# Binder substitutions against a Deinococcus CHRD domain-containing protein

Target, a CHRD domain-containing protein from Deinococcus: MNRLTLSTLAGLALTFTACGQLQMTTNYSVNLTGGTSGVALGTGQANLTLTGHTLTVLGTFNNLTTAATAAHLYGPGETESAASVSLALTIDQVTNGARSGRISGTFTLTDQQIAWLNNRQMYVDLHAGTTRISGVVERLLQ

Starting minibinder: SAMELKQSYEQYMAKKFEMVEEAEGNPEGLAKSDEFSAKHGPEQRANFAEYLRLKREQEAAEAAQ

Modelled complex:
């Protein structure tokens, strides 16, 4: 009586879980520059991968004018201080006096924050002293 | 094509991240990763900018229909 039902349920659960995860990944990228200063303040770039509600951020920066001090994923709003949400990114793996290195982060997003990502309302910045490089997060075509 | 530009940029990013990961904090490995970015970064930033330009053109064409 109970032996056959347990075996069938276990098999079905495994197949259902695998299908769900393959359909939920969205990719984004951002380039960081000094705006009108172009690449003179240094450059950065990041990829962001959304699976379900988990966003993974991985990026690098190069040739900042001074040492990197802080990085954020933020928005909506043109500045971090005006933004509805600001998520601190980790800076590590630095070289060249922290003028080059890595940025990274993992975050659980709300549905509203996901909608902001998909509508070009989220930004990444990286501060070096009194200057910064920044860019808008762009959803990639799939 | 836009897809070729995207793939070139993604391959560059993947290689960059691999080099940082393999360095495991070693200064020599991190310096090699930074040199790789200095060498290829200008071209790949241009590739991504062109990809975005083509993407915007596609979006504008679809909106005009």
């Amino acid at each position: 009586m109970n032996r056959l039902t347990l075996s069938t349920l276990a098999g079905l659960a495994l197949t259902f879980t695998a299908c769900g995860q393959l359909q939920m990944t969205t990719n984004y990228s951002v380039n960081l520059t000094g705006g009108t200063s172009g690449v003179a303040l240094g450059t950065g770039q990041a990829n962001l991968t959304l699976t379900g509600h988990t966003l993974t951020v991985l990026g690098t920066f190069n040739n900042l004018t001074t040492a990197a001090t802080a990085a954020h994923l933020y928005g909506p709003g043109e500045t971090e201080s005006a933004a509805s949400v600001s998520l601190a990114l980790t800076i590590d793996q630095v070289t060249n006096g922290a003028r080059s290195g890595r940025i990274s982060g993992t975050f659980t997003l709300t549905d509203q924050q996901i909608a902001w990502l998909n509508n070009r309302q989220m930004y990444v910045d990286l501060h070096a002293g009194t200057t910064r490089i920044s860019g808008v997060v762009e959803r990639l075509l799939q | 094509s836009a897809m070729e530009l995207k793939q070139s940029y993604e391959q560059y990013m993947a290689k960059k991240f691999e080099m940082v990961e393999e360095a495991e904090g070693n200064p020599e490995g991190l310096a090699k990763s930074d040199e790789f970015s200095a060498k290829h970064g200008p071209e790949q930033r241009a590739n991504f900018a062109e990809y975005l330009r083509l993407k915007r053109e596609q979006e504008a064409a679809e909106a005009a229909q």

All structures and binding effects here were predicted computationally and are not experimental findings.

## Round 1: Phe17 to Ile, Leu30 to Asn

When Phe17 to Ile and Leu30 to Asn were introduced into the starting binder, predicted binding weakened. In helix 1, Phe17 had covered target Asn47, Leu58, Gly59 and Thr60, whereas Ile reached only Leu58. In helix 2, Asn30 kept leucine's contact with target Gln93 but lost Thr95. Either loss could have mattered. The starting binder remained the template, the design carried forward until a variant outranked it.

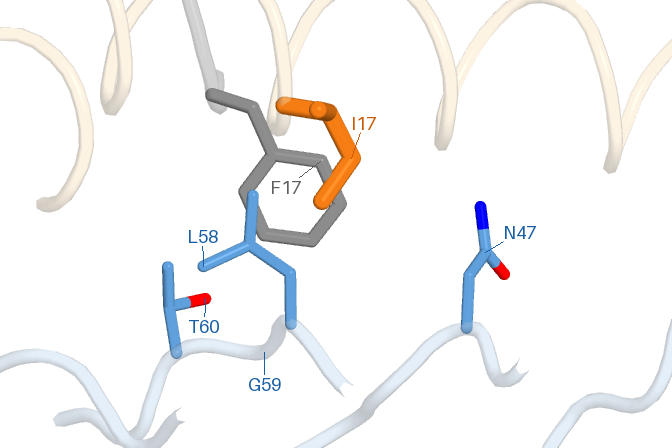
Phe17 to Ile beside target Asn47, Leu58, Gly59 and Thr60, with the old side chain gray, the new one orange and target residues blue. The close-ups each come from a single predicted structure, whose polar contacts are dashed; the text goes by what most predictions agree on, which may be fewer bonds.

## Round 2: Phe17 to Pro

For Phe17 to Pro, predicted binding was far lower, and no reliable complex emerged. Proline removed the ring lying across the target's strands and, lacking a backbone NH, probably disturbed helix 1.

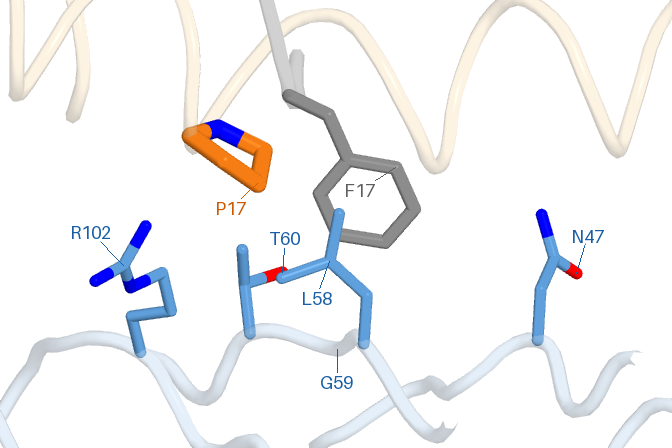
Phe17 to Pro with target Asn47, Leu58, Thr60 and Arg102.

## Round 3: Leu30 to Glu

Engineered into the template, Leu30 to Glu greatly loosened modelled binding and left the binder's placement uncertain. Leucine had rested against target loop residues Gln93 and Thr95, where partly burying a charge was probably costly.

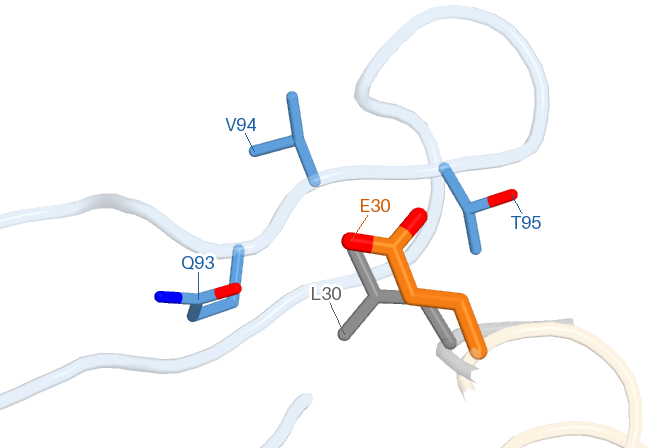
Leu30 to Glu, overlaid on the template's pose, with target Gln93, Val94 and Thr95.

## Round 4: Arg45 to Asp, Phe48 to Thr, Lys55 to Leu

Together, Arg45 to Asp, Phe48 to Thr and Lys55 to Leu sharply reduced predicted binding. Along helix 2, Arg45 had hydrogen-bonded to target Thr43, Phe48 had covered target Ser29, Asn31 and Leu140, and Lys55 had touched target Leu141. The variant did not dock convincingly, and the three effects could not be separated.

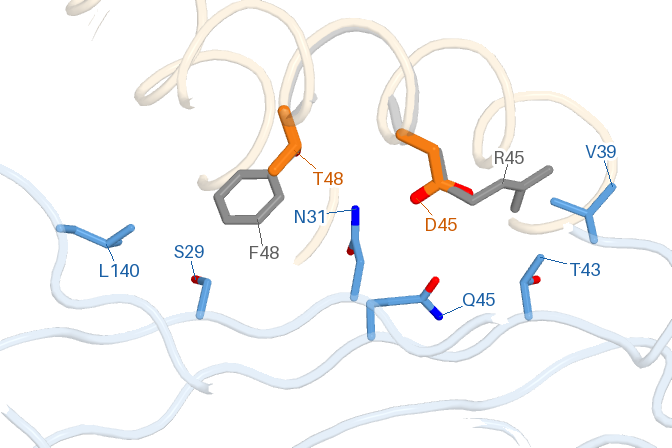
Arg45 to Asp and Phe48 to Thr, overlaid on the template's pose, with target Ser29, Asn31, Thr43 and Leu140.

## Round 5: Lys16 to Arg, Phe17 to Ile, Arg45 to Tyr

When Lys16 to Arg, Phe17 to Ile and Arg45 to Tyr were introduced, computed binding weakened. Arg16 added hydrogen bonds to target Gln45, Thr60 and Asn62, and Tyr45 added others to target Asn31 and Gly44. Ile17, however, again reached only target Leu58, suggesting that extra polar bonds could not replace the ring's packing.

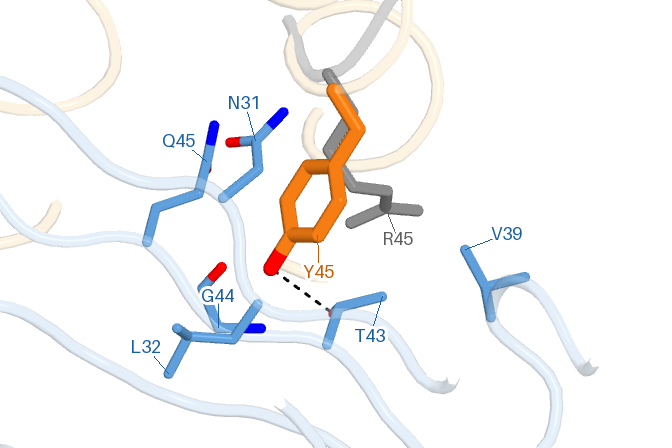
Arg45 to Tyr with target Asn31, Thr43, Gly44 and Gln45.

## Round 6: Arg45 to Gln, Phe48 to Tyr

For Arg45 to Gln with Phe48 to Tyr, predicted binding was about steady, so the template stayed. Binder position 45 lost its hydrogen bond to target Thr43, while Tyr48 gained bonds to target Ser29 but left target Leu140. Gains and losses may have cancelled.

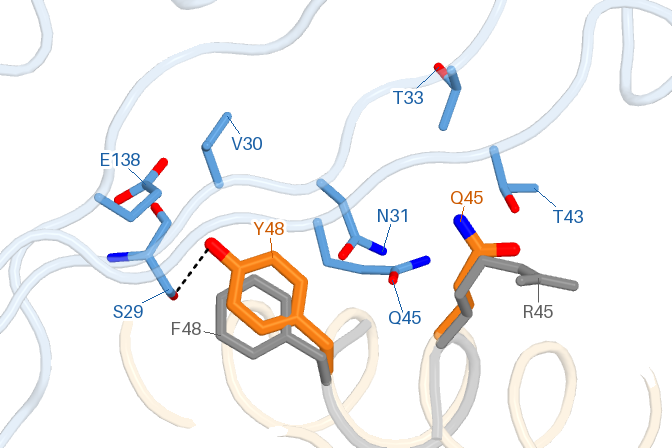
Arg45 to Gln and Phe48 to Tyr with target Ser29, Asn31 and Thr43.

## Round 7: Met13 to Leu, Phe17 to Val

Built into the template, Met13 to Leu and Phe17 to Val greatly loosened predicted binding, leaving no dependable structure of the complex. Met13 had lain along target Gln45, Ala46 and Asn47, one helical turn from binder Phe17. Shorter, branched side chains probably could not span these strands.

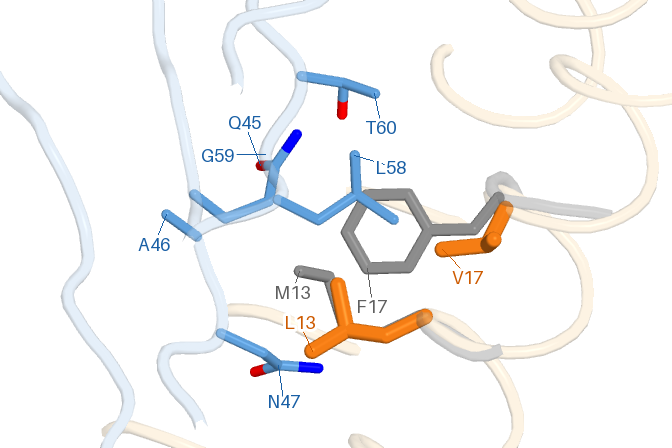
Met13 to Leu and Phe17 to Val, overlaid on the template's pose, with target Gln45, Asn47, Leu58 and Thr60.

## Round 8: Met13 to Gln

In this binder, Met13 to Gln sharply reduced expected binding, and docking became uncertain. Glutamine is about as long as methionine but polar, so the patch from target Gln45 to Asn47 seemed to need a nonpolar partner.

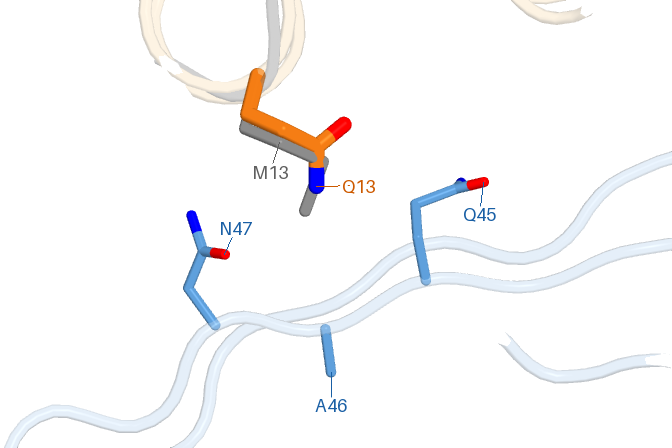
Met13 to Gln, overlaid on the template's pose, with target Gln45, Ala46 and Asn47.

## Round 9: Tyr51 to Ile

When Tyr51 to Ile was introduced, predicted binding improved, and the variant became the template. Ile51, in helix 2, still touched target Leu140 but lost tyrosine's hydrogen bond to the target Leu141 backbone. Binder Lys16 gained hydrogen bonds to target Gln45 and Thr60, so the benefit may have come from a shift in seating.

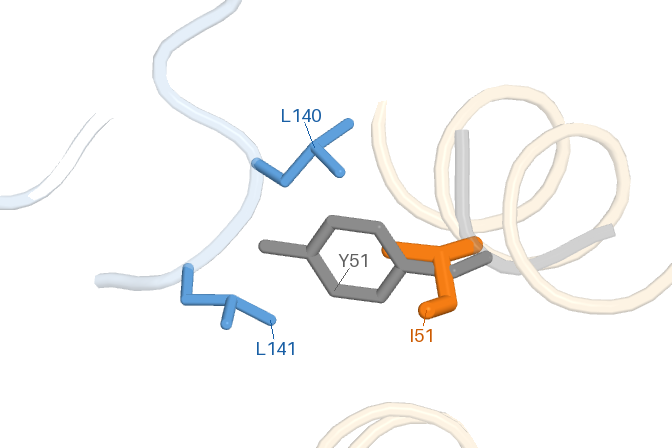
Tyr51 to Ile with target Leu140 and Leu141.

## Round 10: Leu30 to Glu, Arg45 to Gln

For Leu30 to Glu with Arg45 to Gln, modelled binding was far lower. Glu30 hydrogen-bonded to target Thr95 but left target Gln93, which also lost its bond to the binder's Gly25 backbone. Binder position 45 traded target Val39 for Asn31. Round 3 made glutamate the likelier cause.

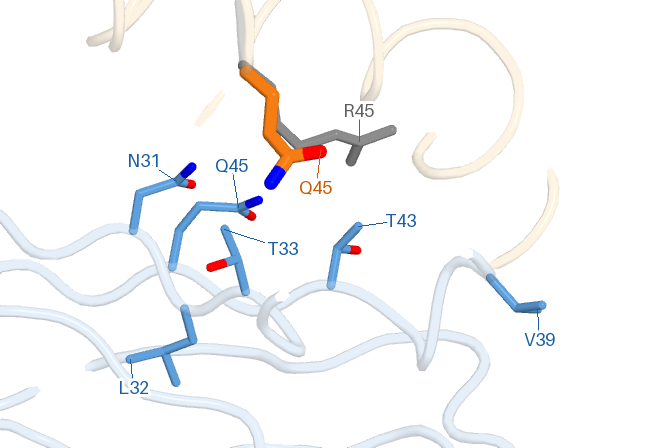
Arg45 to Gln with target Asn31, Val39 and Thr43.

## Round 11: Leu52 to Tyr

Engineered into the template, Leu52 to Tyr greatly loosened computed binding, with no trustworthy placement. Leucine had nestled against target Glu138 and Leu140, where a long, rigid ring may not have fitted.

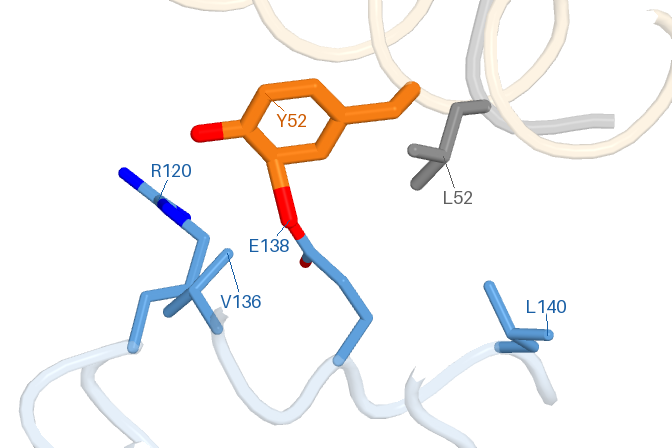
Leu52 to Tyr with target Arg120, Val136, Glu138 and Leu140.

## Round 12: Ser37 to Gln, Arg45 to Tyr, Phe48 to Val

In combination, Ser37 to Gln, Arg45 to Tyr and Phe48 to Val sharply reduced predicted binding and left the complex unresolved. Ser37 had only grazed target Asn62, and Arg45 had touched target Val39 and Thr43. Phe48 had covered target Ser29, Val30, Asn31 and Leu140, making loss of its ring a plausible but unproven cause.

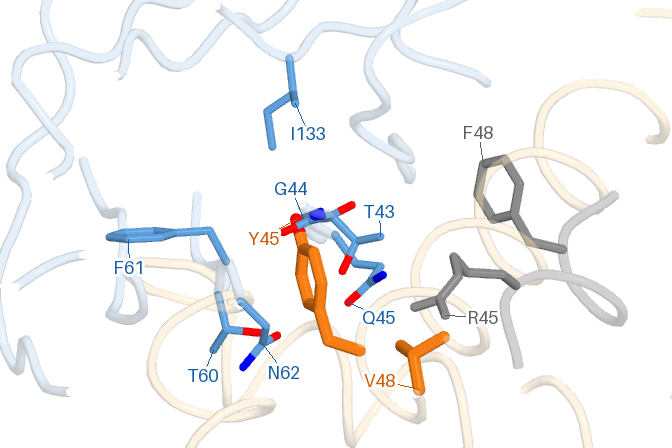
Phe48 to Val and Arg45 to Tyr, overlaid on the template's pose, with target Thr43, Gly44 and Gln45.

## Round 13: Phe17 to Leu, Leu30 to Ser, Leu52 to His

When Phe17 to Leu, Leu30 to Ser and Leu52 to His were introduced, expected binding weakened greatly, and the binder found no clear seat. Nonpolar packing probably suffered at one or more of three target sites: the strands around Leu58, the Gln93 loop and the Leu140 tail.

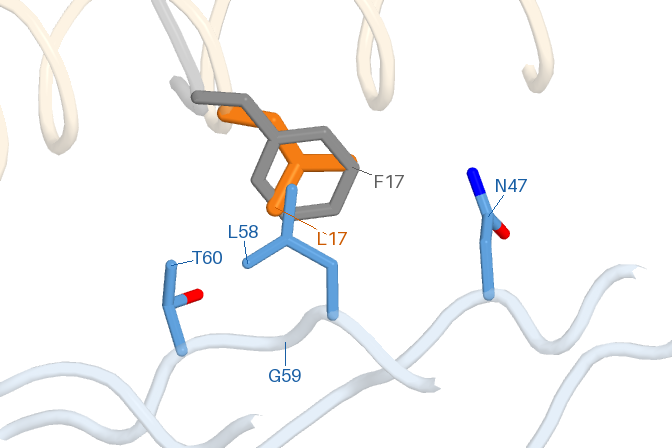
Phe17 to Leu with target Asn47, Leu58, Gly59 and Thr60.

## Round 14: Lys6 to Leu, Phe48 to Tyr

For Lys6 to Leu with Phe48 to Tyr, predicted binding was higher, and both substitutions entered the template. Lys6, in helix 1, had touched only target Leu141, whereas Leu6 offered a nonpolar surface to both Leu140 and Leu141. Tyr48 kept an aromatic ring and hydrogen-bonded to the target Ser29 backbone. Neither was tested alone.

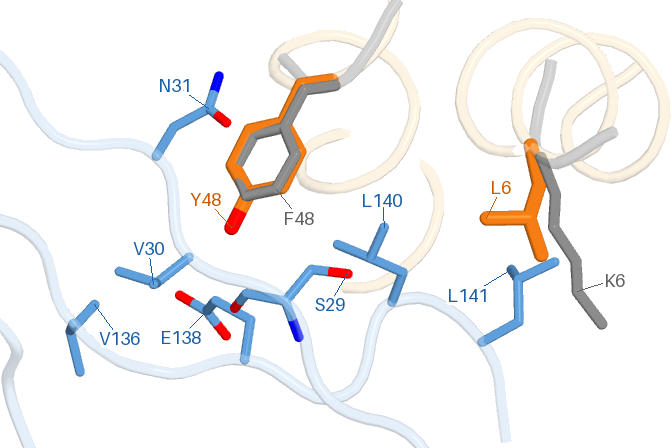
Lys6 to Leu and Phe48 to Tyr with target Ser29, Asn31, Leu140 and Leu141.

## Round 15: Leu30 to Tyr

Placed in the template, Leu30 to Tyr greatly loosened modelled binding. Tyrosine retained the packing against target Gln93 and Thr95 and added a hydrogen bond to Gln93, so the contacts did not explain the drop.

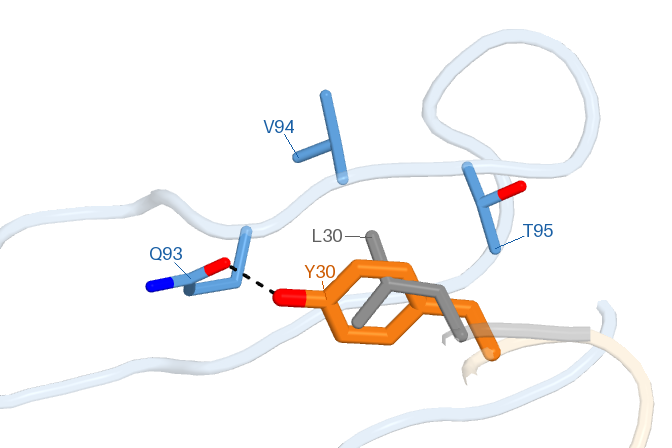
Leu30 to Tyr with target Gln93, Val94 and Thr95.

## Round 16: Ile51 to Trp

In this binder, Ile51 to Trp sharply reduced predicted binding and gave no credible complex. Isoleucine had sat against target Leu140 and Leu141. Tyrosine had fitted here earlier, but the wider indole was perhaps too bulky.

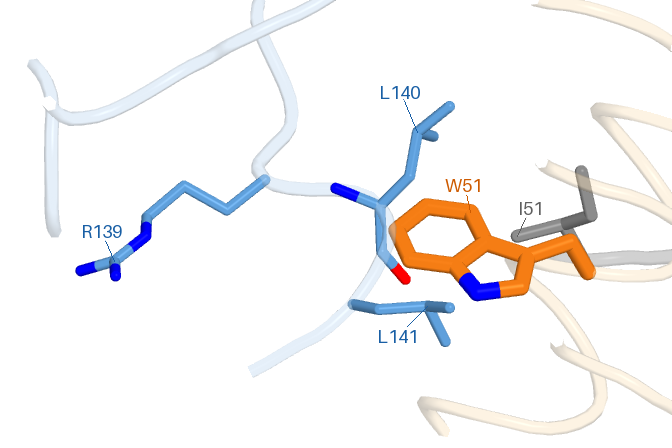
Ile51 to Trp, overlaid on the template's pose, with target Arg139, Leu140 and Leu141.

## Round 17: Val20 to Met, Glu21 to Ala, Lys55 to His

When Val20 to Met, Glu21 to Ala and Lys55 to His were introduced, computed binding weakened. Met20 stayed in contact with target Gln93 and Arg102, but Ala21 lost the salt bridge to Arg102, and His55 lost the hydrogen bond to the target Arg139 backbone. These polar losses may have contributed.

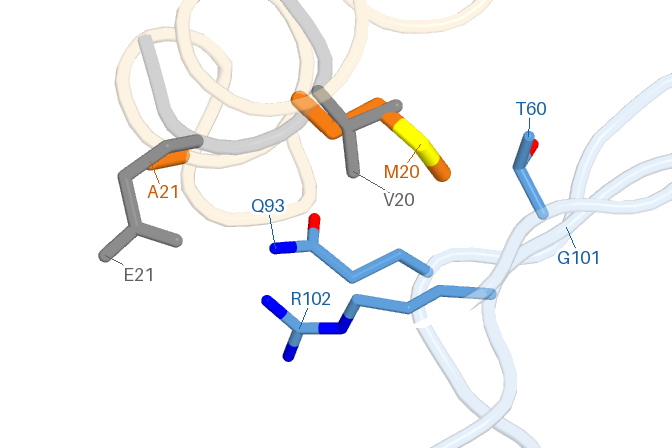
Val20 to Met and Glu21 to Ala with target Gln93, Gly101 and Arg102.

## Round 18: Leu52 to Gln

For Leu52 to Gln, predicted binding was far lower, and the binder could not be placed reliably. Along with the tyrosine result, this suggested that the site beside target Glu138 and Leu140 preferred a compact, nonpolar side chain.

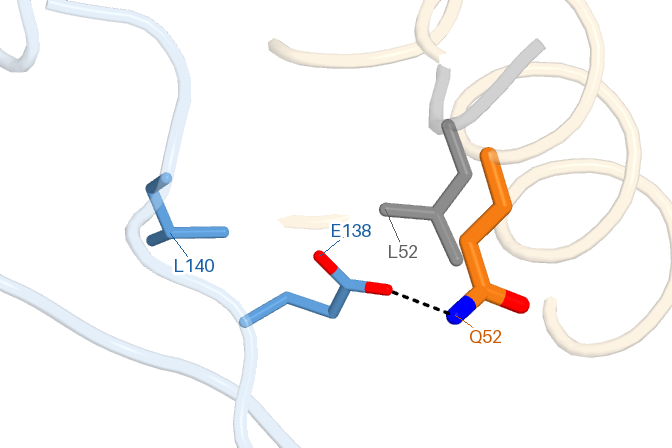
Leu52 to Gln with target Glu138 and Leu140.

## Round 19: Tyr9 to Trp, Glu10 to Leu, Ile51 to Tyr

Engineered into the template, Tyr9 to Trp, Glu10 to Leu and Ile51 to Tyr tightened predicted binding, and all were kept. In helix 1, Tyr9 had hydrogen-bonded to target Asn31 and touched Leu140; Trp9 bonded to target Ser29 and lay against Asn31 and Gln45. Leu10 reached target Leu140, whereas glutamate had made no lasting contact. Tyr51 regained its bond to the target Leu141 backbone, although its own contribution was unclear, since isoleucine had outranked it in round 9.

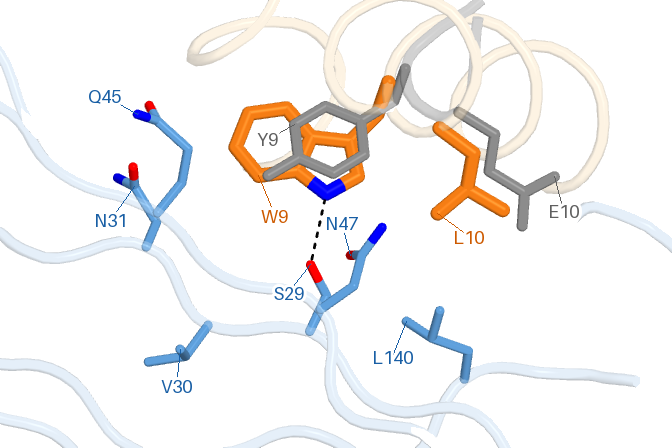
Tyr9 to Trp and Glu10 to Leu with target Ser29, Asn31, Gln45 and Leu140.

## Resulting design: Lys6 to Leu, Tyr9 to Trp, Glu10 to Leu, Phe48 to Tyr

The round 19 variant was the best overall, with a confidently modelled interface and far better predicted binding than the start.

Final sequence: SAMELLQSWLQYMAKKFEMVEEAEGNPEGLAKSDEFSAKHGPEQRANYAEYLRLKREQEAAEAAQ

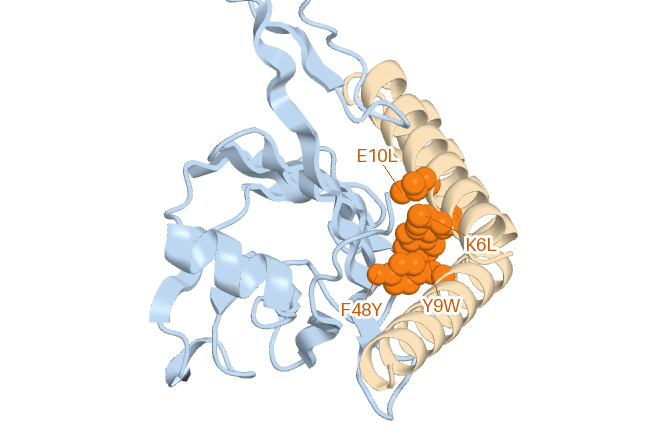
The final complex, with the target pale blue, the binder pale orange and side chains that differ from the start as orange spheres.

## What the predictions favored

Against the target's strands, the predictions favored broad packing from binder Met13, Phe17 and an aromatic residue at 48, joined by Trp9 in the best design. At the target's Gln93 loop they favored leucine at binder position 30. Around the target's tail, from Glu138 to Leu141, they favored binder Leu52, Ile or Tyr at 51, and leucines at 6 and 10, though those two were tested only in combinations. Binder Lys16, Glu21, Asp34 and Lys55 supplied polar links to target Thr60, Arg102, Asn62 and Glu138, respectively.

The predictions disfavored Gln at binder position 13, Pro at 17, Glu or Tyr at 30, Trp at 51, and Gln or Tyr at 52. Every variant lacking a ring at 17 or 48 also ranked lower, and added hydrogen bonds were no dependable replacement for well-fitted nonpolar packing.